Nanobody substitutions against a Eubacteriales adenylate cyclase

The target is an adenylate cyclase from Eubacteriales, or possibly one domain of it. The binding site consists mostly of loops, where hydrophobic side chains sit among charged ones.

Target sequence: MEIERKYLITQPPAGYSSHPYHFIEQGYLSTEPVVRVRREDDVFYLTYKSKGLLEREEYNLPLTRESYEHLIKKADGHILTKRRYLIPLEDSGHLTIELDVFEGRFKGLVLAEVEFPEREEAERFIPPSWFGEDVTFSGDYQNSRLSRLP

Starting nanobody sequence: QVQLVETGGGLVQPGGSLRLSCTASWFVIQFLDLNWVRQAPGKGLEWLSGINQKGTTKYYADSVKGRFTISRDNAKNTLYLQMNSLQPDDTAVYFCAKSPPFGPELKEKSYDDIWGQGTQVTVSS

Predicted structure:
Amino acid sequence: MEIERKYLITQPPAGYSSHPYHFIEQGYLSTEPVVRVRREDDVFYLTYKSKGLLEREEYNLPLTRESYEHLIKKADGHILTKRRYLIPLEDSGHLTIELDVFEGRFKGLVLAEVEFPEREEAERFIPPSWFGEDVTFSGDYQNSRLSRLP
Amino acid sequence: QVQLVETGGGLVQPGGSLRLSCTASWFVIQFLDLNWVRQAPGKGLEWLSGINQKGTTKYYADSVKGRFTISRDNAKNTLYLQMNSLQPDDTAVYFCAKSPPFGPELKEKSYDDIWGQGTQVTVSS
């Protein structure tokens, strides 16, 4: 089960790029339900996600590089690329901000995601002041939706 | 590749009007706050107007308020500036830009910004 909140970021904090990051490339074999193949640095996997906005079932299966390269050619829509910076949420002690800086077709788009262990913690979460509009429930900022834009 | 391209500049008489367009290539603007900025000969950058990603919030510098109107058409991937009652001191190169912070604090280009190459507007009789 994945529980996450998502925020639009207009100005990330100074020094954000000094944090560790993963290079992410991904494509969608299906968007309802989500069946996605992703490269995260040199790790490759297939993901299933159920319907939902705040809370979704998520299953990840490992892929080899060869199988990823085969499957990504079958993706519908746009291939998404981004750098995901990992920024500790200092006041929480257990939460991490995933700051996604998009490349290519979505250059300029920056989103922050925070994953939660429990729904109640997600519902009471107060974001840092530099977080922008909460877009968790809009649907417009899901990567699956972005992949299908014209 | 990824670029903003301004068009619609030119020579106009005082009191005239122009409509500038800024079209994005190889990326989409629908999620971005955007600005119009100008640079007169020998001057620094002057922020003119900004618009949020949805087009619901618009900001204007005092120097252009009431004369200029910012708008966007996300389906056409284009930002607009309607300029009315132009005066000789509006003569400048006009740029569209994605730049944080959004608004009058924008005074210089940053490496994280996306800027167009600019279009010349000349107001003279």

Residues are numbered sequentially along each chain, and every substitution is in the nanobody. All structures and effects described here come from computation, not from experiment.

What happens when Q30->L in CDR1 is paired with Y111->F in CDR3? The pair is predicted to diminish binding, so the starting sequence remains the working design. Q30 only grazes target L149, and Y111 has no consistent partner. These sparse contacts do not explain why the variant cannot be placed reliably.

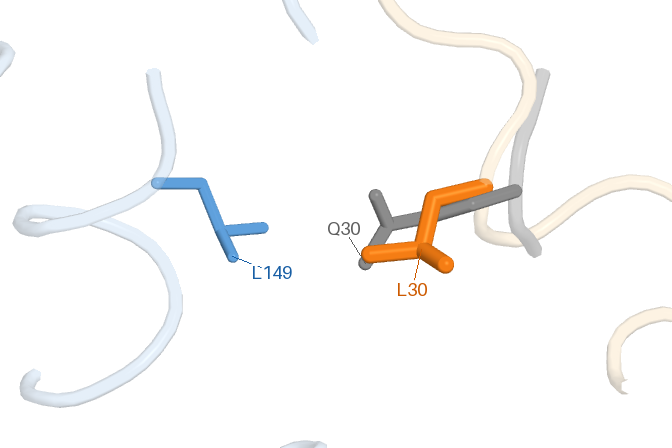
Q30->L beside target L149, with the old side chain gray, the new one orange and the target blue. Each close-up shows one of several predicted models, with close polar atoms joined by dashes; some don't hold up in repeat predictions, and the text doesn't count them.

How does L32->Y in CDR1 fare? It is predicted to diminish binding and is dropped. L32 rests against target G108, while the variant's position is uncertain. Glycine lets neighbors approach closely, so a tyrosine ring may be too bulky here.

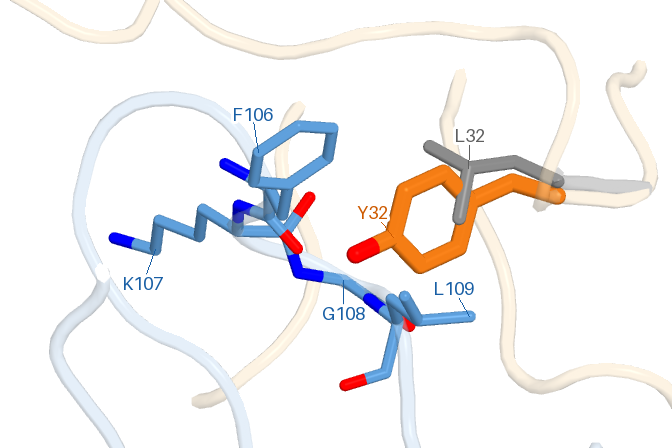
L32->Y, laid onto the earlier pose, near target F106, K107, G108 and L109.

What does P100->I do in CDR3? This substitution is predicted to boost binding and enters the working design. The proline lies against target Q11, whereas isoleucine meets target P12, and the nanobody's P101 eases away from Q11. A branched hydrophobic side chain plausibly suits the nonpolar ring of P12.

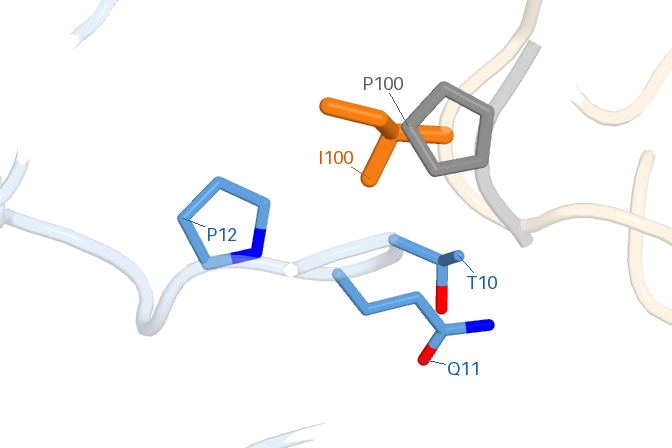
P100->I alongside target T10, Q11 and P12.

What follows from V28->Y in CDR1 with I100->V and D112->S in CDR3? Together they are predicted to boost binding, and all are carried forward. Y28 keeps valine's backbone hydrogen bond to target R105 and its packing against R105 and F106. It also reaches target L149 and hydrogen bonds to H78 and the backbone of P150. V100 shifts to target Q11, and S112 loses aspartate's hydrogen bond to target Y16. Tyrosine's long ring and polar tip are a likely source of the gain, though the trial does not isolate them.

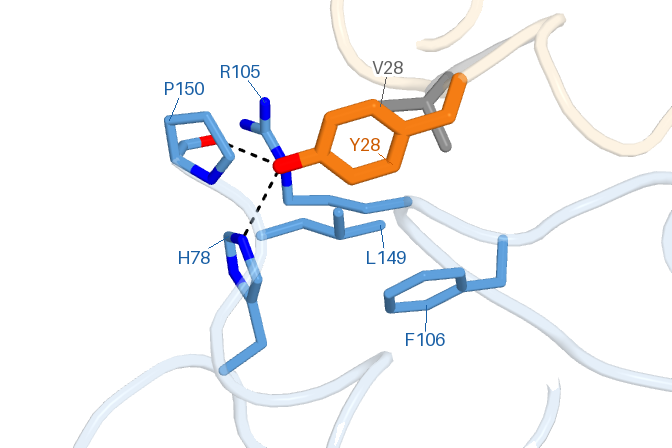
V28->Y among target H78, R105, F106, L149 and P150.

How do Y28->H, L32->V and P101->Y work together? They are predicted to diminish binding sharply and are discarded. No dependable pose emerges. Histidine may fall short of Y28's hydrogen bond partners, valine may fit target G108 less well, and tyrosine adds bulk where P101 only brushes target Q11. Their shares cannot be separated.

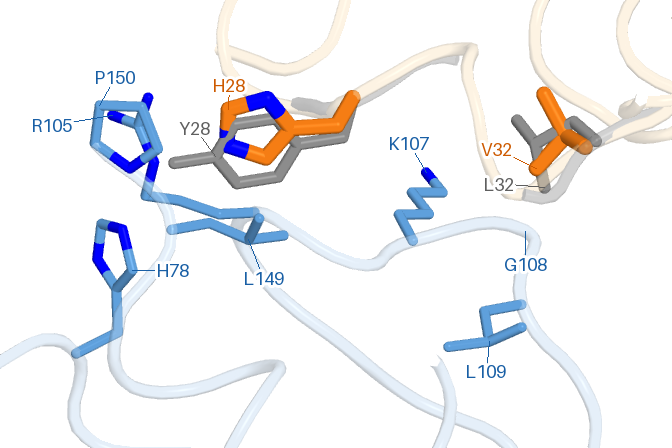
Y28->H and L32->V, laid onto the earlier pose, near target H78, R105, G108 and P150.

What about Y28->F and F31->Y in CDR1, with S99->G in CDR3? This set is predicted to diminish binding greatly, leaving the working design unchanged. The variant's placement is unclear. Phenylalanine lacks Y28's hydroxyl, while position 31 gains one where F31 nestles among target F106, L109, Y141, L146 and L149, a largely nonpolar patch that may tolerate it poorly. S99 has no lasting target contact, but glycine could loosen its loop.

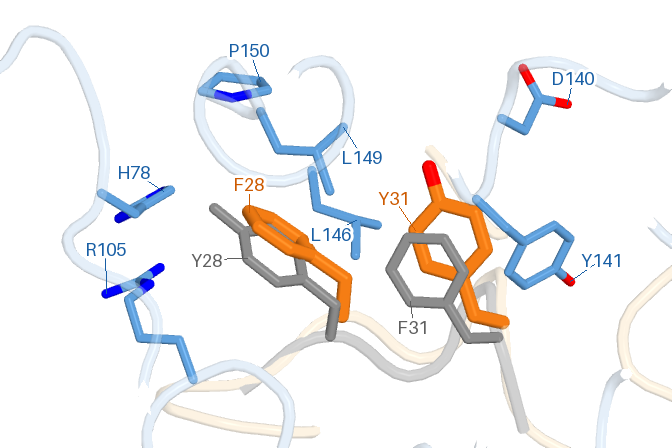
F31->Y and Y28->F, laid onto the earlier pose, near target H78, Y141, L146 and L149.

Where do D33->W in CDR1 and S112->D in CDR3 lead? They are predicted to boost binding substantially, and both join the working design. D33 hardly reaches target T10, but tryptophan lies against it. The restored D112 just skims target Y16. Trading a charge at the interface for a broad ring may supply much of the benefit, although neither substitution is tested alone.

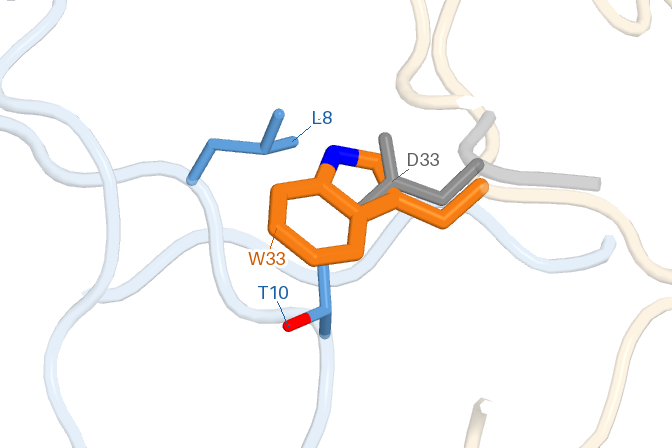
D33->W next to target L8 and T10.

What is the effect of F27->W in CDR1? It is predicted to diminish binding markedly, so F27 stays. Phenylalanine leans on target R105. Tryptophan keeps that contact, adds target K107 and hydrogen bonds to its backbone, and the nanobody's W26 and Y28 gain contacts too. The contacts do not explain this loss, a reminder that more of them need not mean a better design.

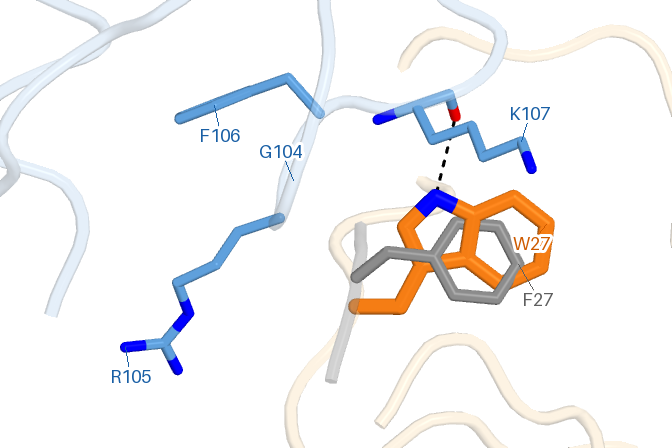
F27->W beside target G104, R105, F106 and K107.

What comes of combining Y28->V, L32->V and K98->D? The combination is predicted to diminish binding steeply and is set aside. With no trustworthy pose, only the old contacts offer clues. Valine cannot supply Y28's side-chain hydrogen bonding. L32 and CDR3's K98 both press on target G108, so shortening them and reversing lysine's charge may undo that fit.

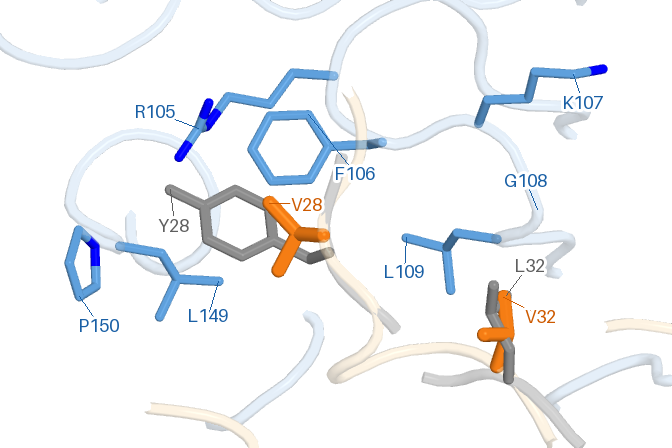
Y28->V and L32->V near target R105, F106, G108 and L149.

How does CDR1 respond to W26->Y with Y28->K? These substitutions are predicted to diminish binding severely, and neither is kept. The variant has no well-defined position. W26 only grazes target G104 and R105, whereas Y28 is closely engaged, so suspicion falls on replacing its ring with a flexible, positive lysine near target R105.

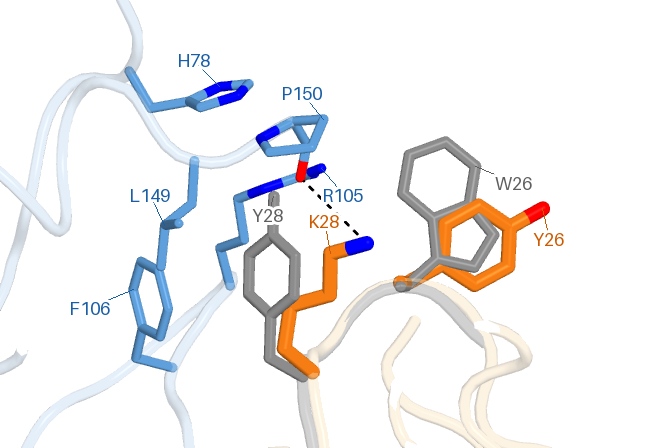
Y28->K and W26->Y near target H78, R105, F106 and P150.

And W26->Y by itself? It is predicted to leave binding about the same, and the working design retains W26. Either ring makes only glancing contact with target G104 and R105. This points to Y28->K as the main cause of the previous trial's loss.

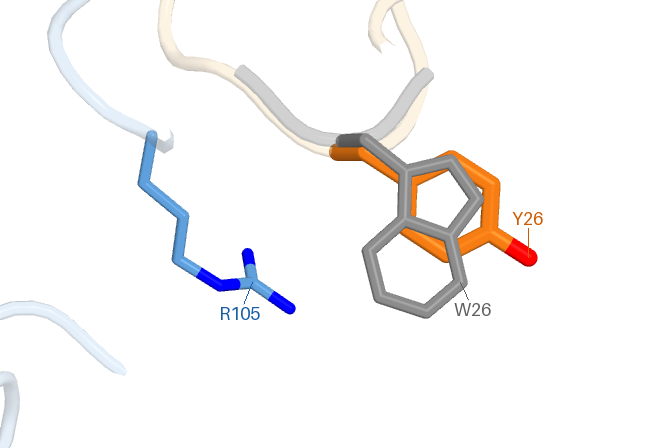
W26->Y beside target R105.

What if F27->R and F31->M in CDR1 accompany K54->F in CDR2? The trio is predicted to diminish binding considerably and is not adopted. No reliable pose results. It removes the ring resting on target R105, the ring in the hydrophobic patch and K54's salt bridge to target E133, any of which could matter.

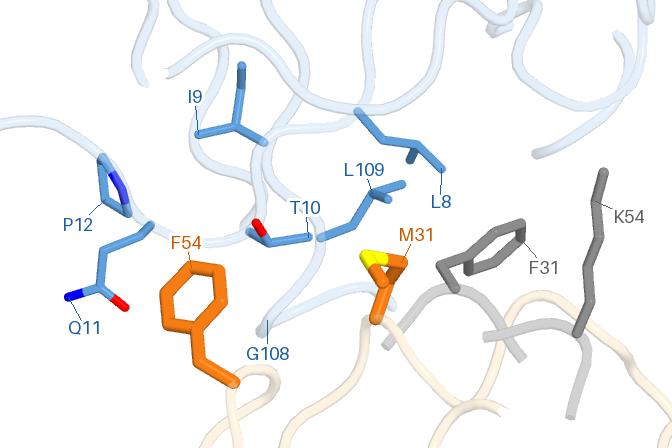
F31->M and K54->F with target L8, T10, Q11, G108 and L109.

Does Q53->V in CDR2 make a difference? On its own it is predicted to diminish binding strongly, so glutamine remains. Q53 lies against target L8 and hydrogen bonds to E133, while valine scarcely meets target L8 and Y141. The position appears to need glutamine's length and polar amide.

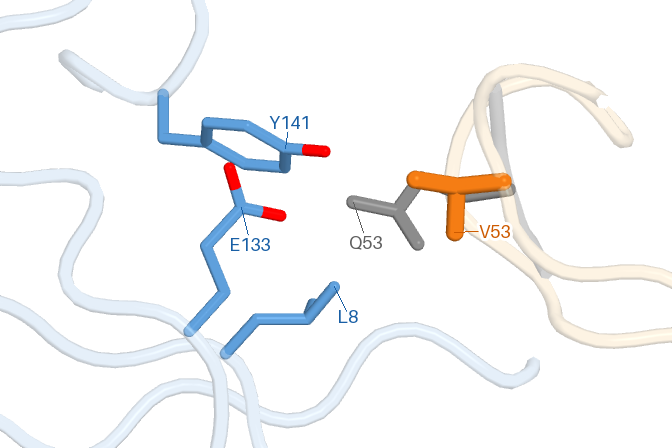
Q53->V near target L8, E133 and Y141.

How do F27->R, F31->V and Q53->H turn out? They are predicted to diminish binding heavily and are left behind. The modelled nanobody moves to another surface, with V31 against target L86, I87 and P88, and R27 brushing E90 and G93. H53 meets target L86 and T96 and hydrogen bonds to E98. These contacts apparently compensate poorly for those at the original site.

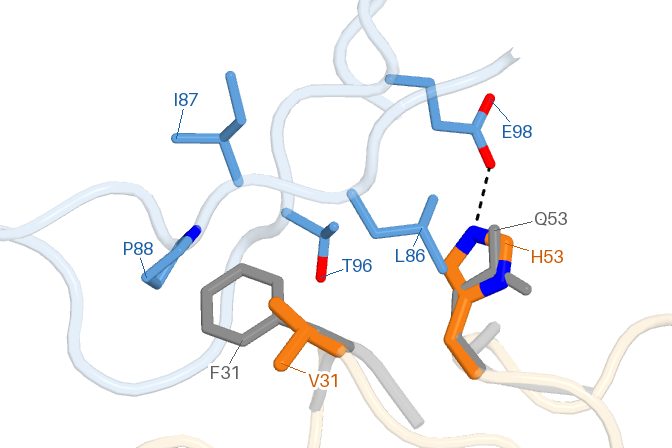
F31->V and Q53->H, with the old binder laid onto the new pose, near target L86, I87, P88, T96 and E98.

What does F31->V do alone? It is predicted to diminish binding greatly, and F31 is retained. The variant cannot be positioned with confidence. Valine is hydrophobic but probably too small to span the target patch that phenylalanine fills between F106 and L149.

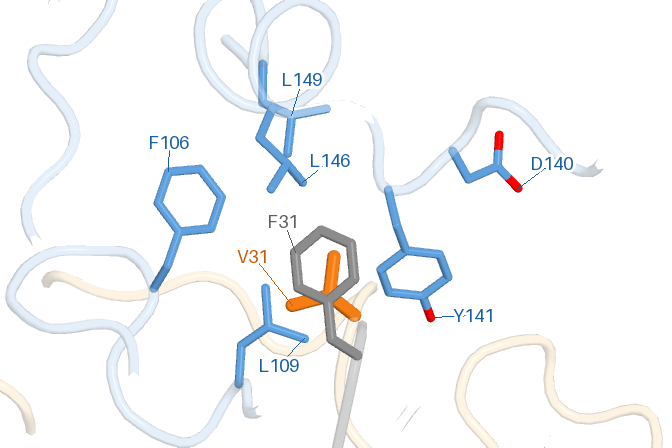
F31->V amid target F106, L109, Y141, L146 and L149.

The best design overall carries V28->Y, D33->W and P100->V, which together are predicted to boost binding greatly over the start, with a confidently modelled interface.

Final nanobody sequence: QVQLVETGGGLVQPGGSLRLSCTASWFYIQFLWLNWVRQAPGKGLEWLSGINQKGTTKYYADSVKGRFTISRDNAKNTLYLQMNSLQPDDTAVYFCAKSVPFGPELKEKSYDDIWGQGTQVTVSS

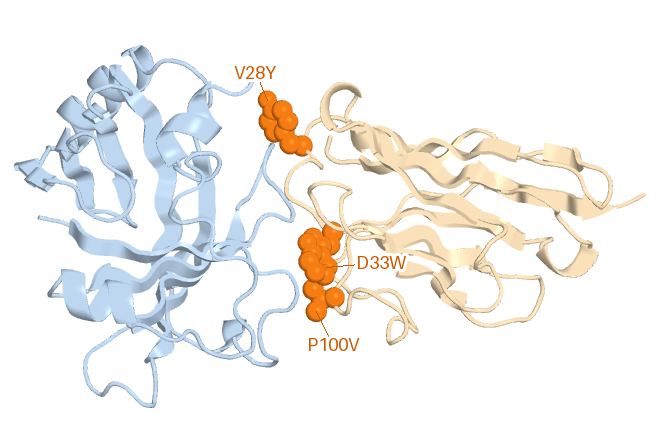
The whole final complex, with the target pale blue, the nanobody pale orange and side chains that differ from the start as orange spheres.

The predictions favor a nanobody that engages this target chiefly through CDR1: phenylalanine at 31 in the hydrophobic patch, tyrosine at 28 reaching target H78 and P150, phenylalanine at 27 on R105, leucine at 32 on G108 and tryptophan at 33 on T10. They also favor a branched hydrophobic residue at 100 and polar partners for target E133, namely Q53 and, less certainly, K54. Position 26 accepts tryptophan or tyrosine. They argue against more bulk at 27 or 32, valine at 31 or 53, and probably lysine at 28.